Scientist: A tryptophan on a strand marks this site on the target, an S24 family peptidase from Lactobacillaceae.

The target sequence is: MGLKADTVVDKIHDTVVQLLPARQQNVYTYTEDQLKQQQNENVLPFPEQREIVTGCGTAAGAPIDGDTQDAEVSKTRVNVGDIPSSADEIVTVEGDSMEPDYPKYSQIFVRWQDTIDDGDLAVVRVADEGVTFKQVSRDYQQKKIVLHSLNDAYPDRYLDPEDVSIIGVVLN

The starting minibinder is: MSAEERRRVIREFRAFLWEQFRRQGLLDVPSHPKFLNNLWFAEGEPEVDMEEVDAFVEELKARPGFAPVRERLEEYKRALRQ

Backbone model:
Amino acid sequence: MGLKADTVVDKIHDTVVQLLPARQQNVYTYTEDQLKQQQNENVLPFPEQREIVTGCGTAAGAPIDGDTQDAEVSKTRVNVGDIPSSADEIVTVEGDSMEPDYPKYSQIFVRWQDTIDDGDLAVVRVADEGVTFKQVSRDYQQKKIVLHSLNDAYPDRYLDPEDVSIIGVVLN
Amino acid sequence: MSAEERRRVIREFRAFLWEQFRRQGLLDVPSHPKFLNNLWFAEGEPEVDMEEVDAFVEELKARPGFAPVRERLEEYKRALRQ
């Protein structure tokens, strides 16, 4: 029955029978893992990678114009296990106002959504200033939006609600 | 329409827009029309500038990704005009 000896499966079998039992177990574990991954791939066209938007950087201290219409749009391919499945955009932190928790040049994963809960870490656009990453909450007495920097060197900003647009929440 | 009905229409329009952005993988943050920002708080009177709404809807309708939903955009605009 050697007529199929040159198939990949036949080659694996012929090699595995020469291995000691502990090594055979390692091969079996690997093949089981491959089968699980294959079964999950039938749900996704490219199960190991997906495209995600890479936005312009955001200033952790002062907003940067991060509107990526027209020219600054980019996409990148990432492994599915490296980022949250709900992430819509990867943004680079361009300032130090969210340090030490989010160092300058670190990456944050953003889910686009139109709402936040008080205390959420979020990316927002501030009218006439641009895009910024802050901890966002509401001051119900003054009816203001509070942008809080995690770096204590930066004071809170109180902004009119009409001037603040939610881009999304930070997942990491 | 009442303030509460206007807030509901704005909330529904905003949720629809973010779903479209996510579905289409669009990088566009809204051009920040103020009528979309009115709902940070549960109360207060929403101010809606229909010239701003009209311009925003026309901008969206011009985008290829919004072609299938142009009628839906017009429905939101009509609802806000009342």
């Amino acid at each position: 029955m050697g007529l199929k000896a040159d198939t990949v499966v036949d080659k694996i079998h012929d090699t595995v029978v020469q291995l000691l039992p502990a090594r055979q177990q390692n091969v079996y574990t690997y093949t089981e893992d491959q089968l699980k991954q294959q079964q999950n791939e039938n749900v996704l066209p490219f199960p190991e990678q997906r495209e995600i938007v890479t936005g312009c950087g955001t200033a952790a201290g002062a907003p940067i114009d991060g509107d990526t219409q027209d020219a600054e749009v980019s996409k990148t391919r990432v492994n599915v296990g490296d980022i949250p499945s709900s992430a819509d955009e990867i943004v680079t932190v361009e300032g130090d106002s969210m340090e030490p928790d989010y160092p300058k040049y670190s990456q944050i994963f953003v889910r686009w959504q139109d709402t936040i809960d008080d205390g959420d870490l979020a990316v927002v656009r501030v009218a006439d200033e641009g895009v910024t990453f802050k901890q966002v909450s509401r001051d119900y007495q003054q009816k203001k939006i509070v942008l809080h920097s995690l770096n204590d060197a930066y004071p809170d900003r109180y902004l009119d609600p009409e001037d603040v647009s939610i881009i999304g929440v930070v997942l990491n | 329409m009442s303030a509460e009905e206007r807030r509901r229409v704005i909330r529904e329009f905003r949720a629809f827009l973010w779903e479209q952005f996510r579905r289409q993988g669009l990088l566009d943050v809204p051009s920040h029309p103020k009528f979309l920002n009115n709902l940070w708080f549960a109360e207060g009177e929403p101010e809606v500038d229909m010239e701003e709404v009209d311009a925003f809807v026309e901008e969206l309708k011009a985008r290829p990704g919004f072609a299938p939903v142009r009628e839906r955009l017009e429905e939101y605009k009509r609802a806000l005009r009342q």

How do they meet?

Colleague: All structures and outcomes here are computed, and none is measured. That tryptophan, the target's W112, lies against W18 and F21 of the binder's first helix. The second helix sets W40 and F41 against target I145 and its neighbors. Residues numbered above 82 always belong to the target, and mutations always to the binder.

Scientist: What does L26I/E59K do?

Colleague: It comes out ahead in the prediction and becomes the parent. Loop residue 26 grazes W112 either way, while K59 in the third helix newly brushes target D67. Binder L27 trades target V73 for I167. Charge attraction or loop repacking might help, but neither mutation is isolated.

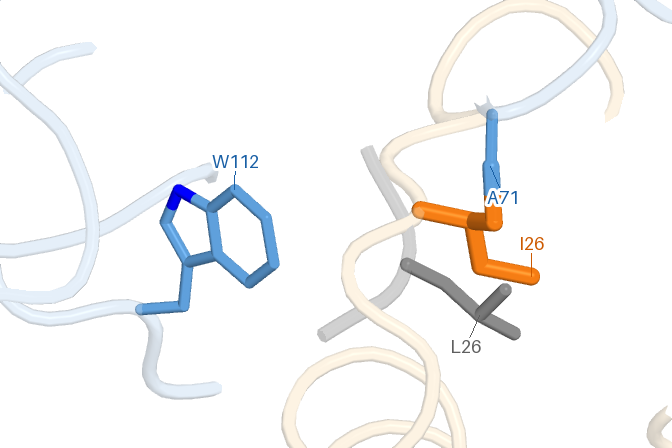
L26I near target A71 and W112, with the old side chain gray, the new one orange and target residues blue. In every panel, a dashed line is a polar contact in that particular model; the text goes by what most predictions agree on, which may be fewer bonds.

Scientist: And F41K/E43D, in the second helix?

Colleague: A large predicted loss, with no reliable placement of the binder. F41 lies against R138, Y140, K143 and I145, and E43 pairs with K143. Lysine probably suits that positive patch poorly, and the shorter aspartate may not reach its partner.

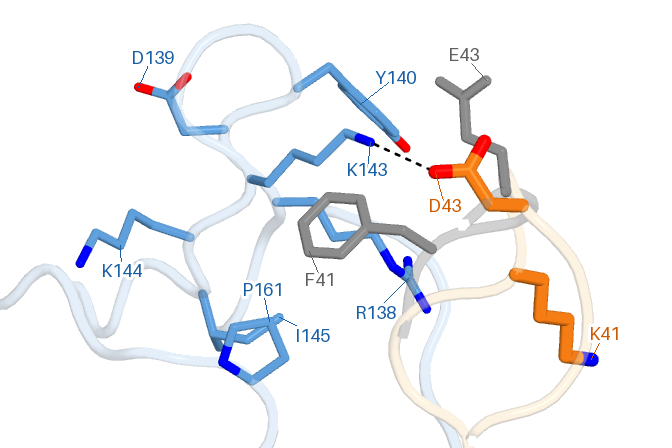
F41K/E43D beside target R138, Y140, K143 and I145.

Scientist: How about R63F, in a loop?

Colleague: Predicted binding is sharply reduced, and the docking becomes uncertain. R63 only skims target D70, too light a contact to explain this.

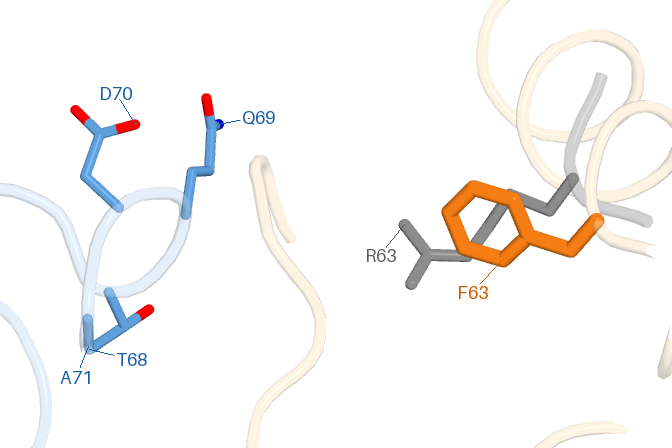
R63F near target T68, Q69, D70 and A71.

Scientist: What about Q20E, in the first helix?

Colleague: It is predicted to be neutral, so the parent stays. Neither side chain keeps a target contact, though binder L27 leaves I167.

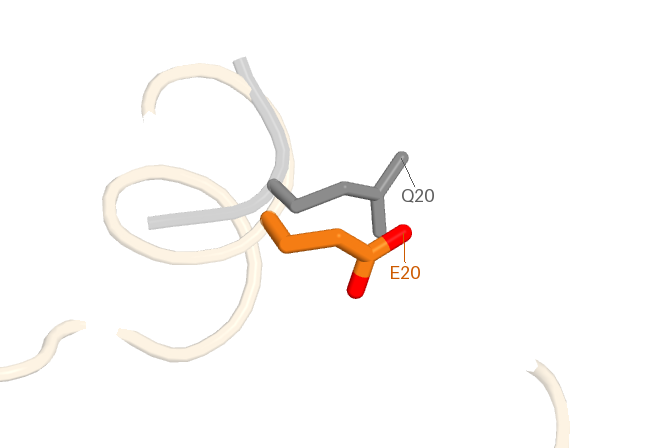
Q20E, with no target residue close enough to draw.

Scientist: And P30Y/N38Y, in the second helix?

Colleague: The pair falls far behind in the prediction, with no dependable binding mode. P30 only grazes R125, and N38 has no lasting partner. Two bulky rings might crowd the interface, but the contacts don't establish that.

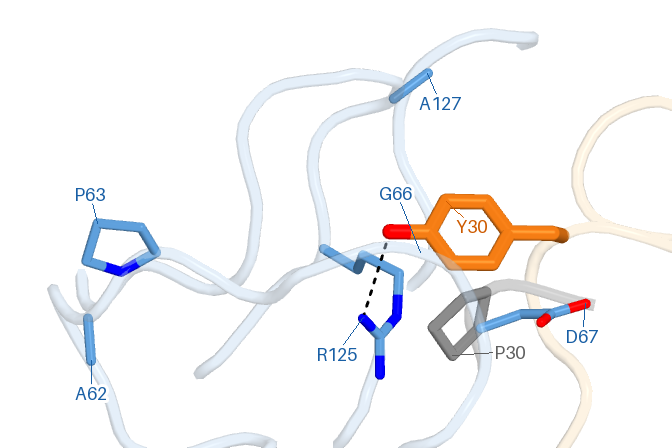
P30Y near target P63, D67, R125 and A127.

Scientist: What does P33R do in that helix?

Colleague: It brings a large predicted gain and becomes the parent. Proline has no steady partner, whereas arginine hydrogen-bonds to the E162 backbone and lies along E162, V164 and S165. A positive side chain plausibly suits this acidic neighborhood.

The binder also shifts. Its R11 pairs with D117, W18 bonds to the I166 backbone and D28 to S165, while R22 gives up D88 and its bond to the W112 backbone.

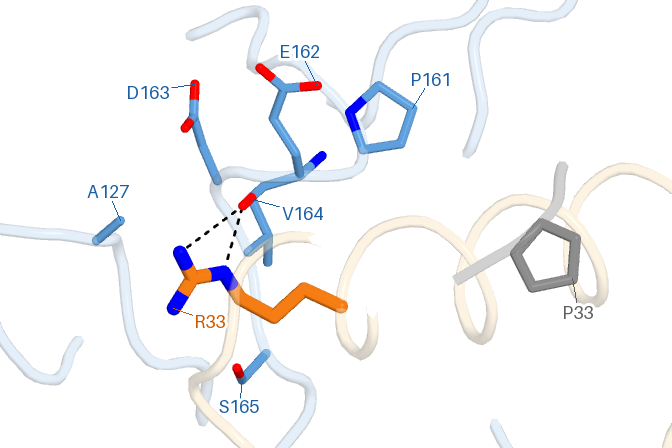
P33R near target E162, V164 and S165, with the old binder laid onto the new pose.

Scientist: And R33L/W40M, both in the second helix?

Colleague: This is expected to reduce affinity greatly, and no trustworthy complex emerges. Leucine lacks arginine's charge and side-chain donors. W40 nestles among I116, V136, I145 and I166 and bonds to the I116 backbone, so methionine probably underfills that pocket. Either change could be responsible.

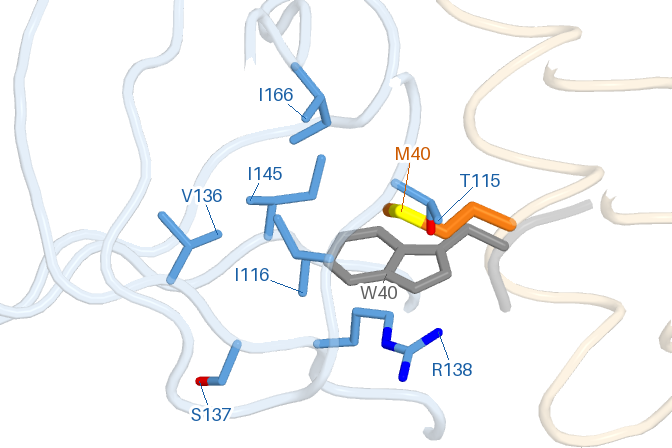
W40M among target I116, V136, R138, I145 and I166.

Scientist: What about R22M/N37V, in the first and second helices?

Colleague: They are predicted to be strongly deleterious, leaving the binder's position unresolved. R22 only brushes W112, but N37 bonds to the P161 and V164 backbone. Valine's side chain cannot do that, making it the likelier, though unproven, cause.

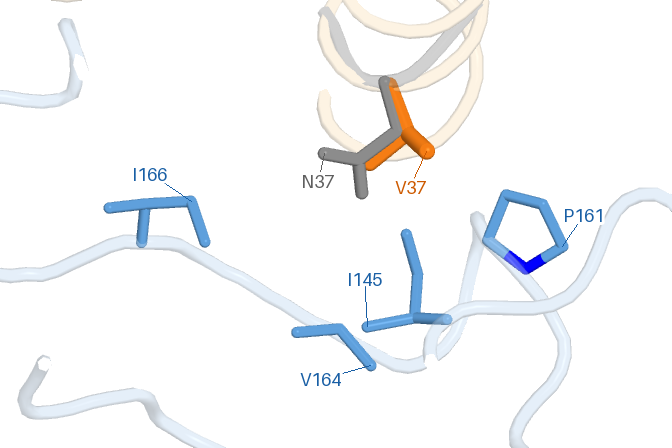
N37V beside target I145, P161, V164 and I166.

Scientist: And R14H/E43G, in the same two helices?

Colleague: Predicted binding drops steeply, without a credible docked structure. R14 makes a salt bridge and a backbone hydrogen bond with D114, which shorter, mostly uncharged histidine may not sustain. E43 only skims R138, but glycine could loosen its helix.

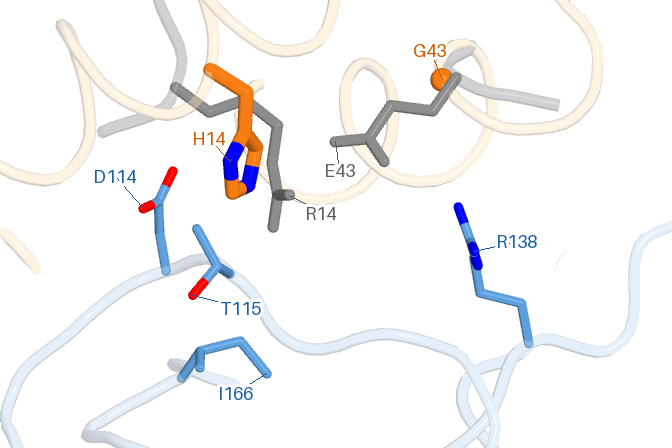
R14H/E43G near target D114, T115, R138 and I166.

Scientist: How does P30N fare, in the second helix?

Colleague: Predicted binding is essentially unchanged, and the parent stands. Both residues just graze E162. Binder N38 gains a bond to K143 and E43 a salt bridge to R138, but R11 nears the like-charged R138, perhaps offsetting them.

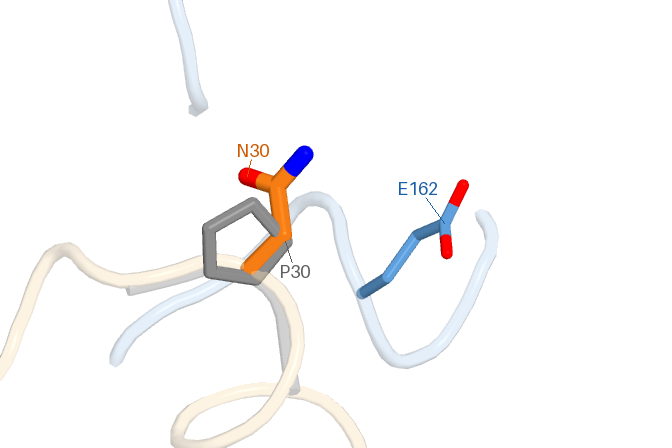
P30N beside target E162.

Scientist: And E19R/P46A, in the first helix and a loop?

Colleague: The variant is expected to enhance affinity and becomes the parent. Neither position holds a target contact before or after. Binder R22 settles against W112 and R11 loses its salt bridge to D117, which leaves the gain unexplained.

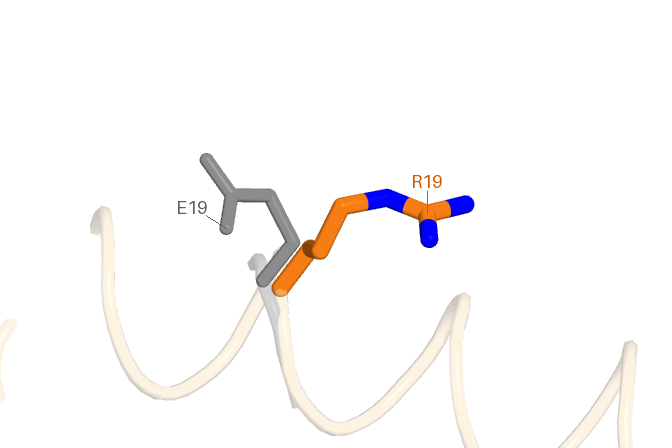
E19R, with no target residue close enough to draw.

Scientist: What about W18F, in the first helix?

Colleague: The prediction is about level, so W18 stays. Phenylalanine keeps contact with W112, Q113 and D114, but loses I167 and the I166 backbone bond. Binder D28 releases S165 while R11 regains D117. A smaller ring apparently suffices.

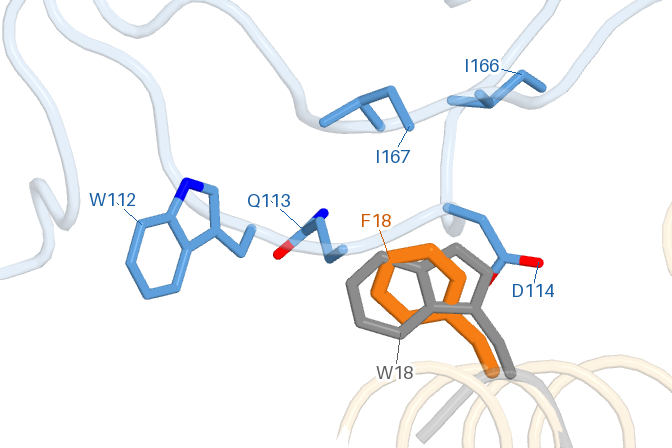
W18F among target W112, Q113, D114, I166 and I167.

Scientist: And W18R/R33N?

Colleague: That is a large predicted loss. R18 bonds to the I166 and I167 backbone but leaves W112 and Q113, and binder R14 loses its salt bridge to D114. N33 keeps the E162 backbone bond but loses A127, D163 and the S165 bond. Backbone bonds seemingly cannot make up for losing both the ring and the charge at 33.

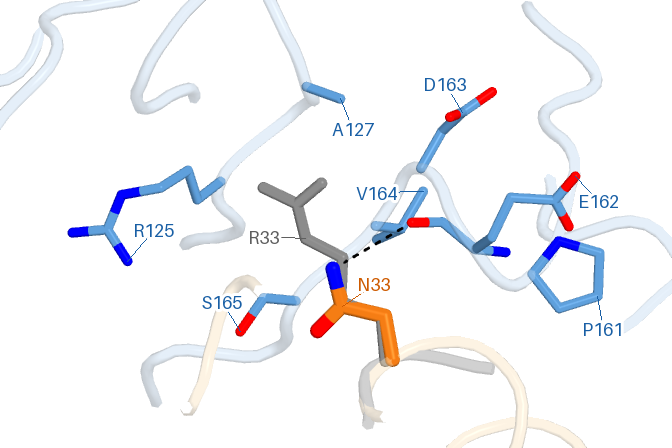
R33N near target A127, E162, D163, V164 and S165.

Scientist: What does R33F do alone?

Colleague: It comes out behind in the prediction. The ring covers E162 through S165 but makes neither of arginine's hydrogen bonds, and binder W18 loses I167. Covering this acidic surface appears insufficient.

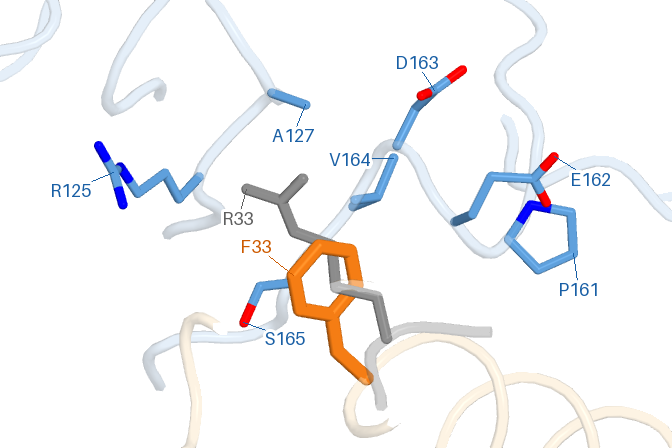
R33F near target A127, E162, D163, V164 and S165.

Scientist: And R22Y/D28Y, in the first helix and following loop?

Colleague: Predicted binding is greatly reduced. Y22 rests against W112, as arginine does. Y28 touches R125, S165 and I167, but gives up aspartate's R125 salt bridge and S165 bond, and binder R33 also loses its S165 bond. The missing salt bridge is a plausible cause, though Y22 may contribute.

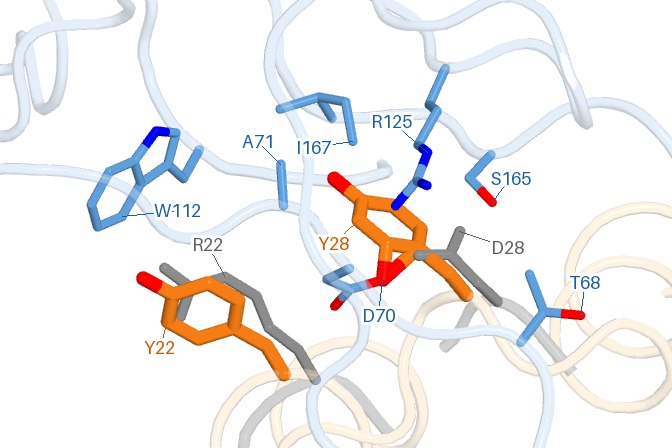
R22Y/D28Y near target W112, R125, S165 and I167.

Scientist: What about R33K?

Colleague: It is predicted to be neutral, and R33 stays. Lysine keeps the E162 backbone bond and lies along E162, V164 and S165, although residues 28 and 33 both lose their S165 bonds. This suggests that a long, positive side chain matters more than those bonds.

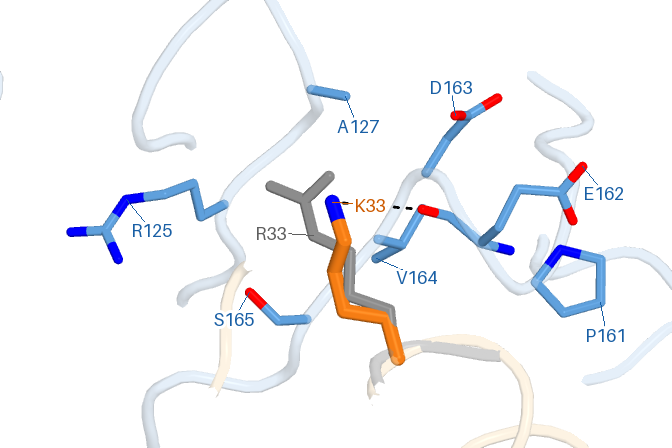
R33K near target A127, E162, D163, V164 and S165.

Scientist: Which design is best overall?

Colleague: The one carrying E19R/L26I/P33R/P46A/E59K, far ahead of the start in the prediction, with a confidently modelled interface.

Its sequence is: MSAEERRRVIREFRAFLWRQFRRQGILDVPSHRKFLNNLWFAEGEAEVDMEEVDAFVEKLKARPGFAPVRERLEEYKRALRQ

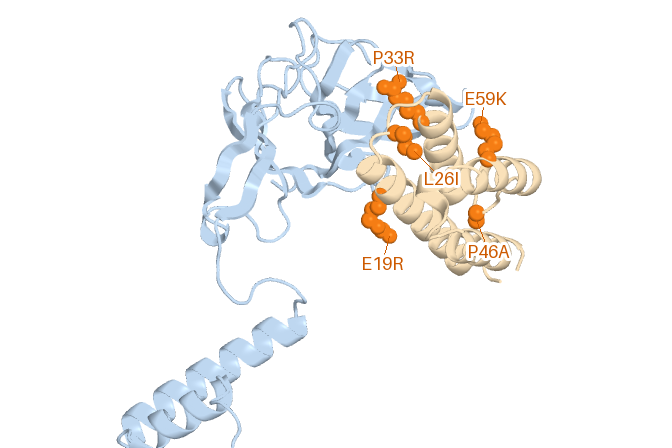
The final complex, with the target pale blue, the binder pale orange and side chains that differ from the start as orange spheres.

Scientist: So what does this target want?

Colleague: Most clearly, the predictions favor arginine or lysine at binder position 33, beside E162, over proline or phenylalanine. They favor an aromatic at 18 against W112, where tryptophan and phenylalanine both serve.

On weaker evidence from paired mutations, they favor keeping W40 in the hydrophobic pocket, F41 against Y140 and I145, N37 bonded to the target backbone, and the salt bridges from R14 to D114 and D28 to R125. They disfavor removing those rings or polar partners, placing phenylalanine at 63, or putting tyrosines at both 30 and 38.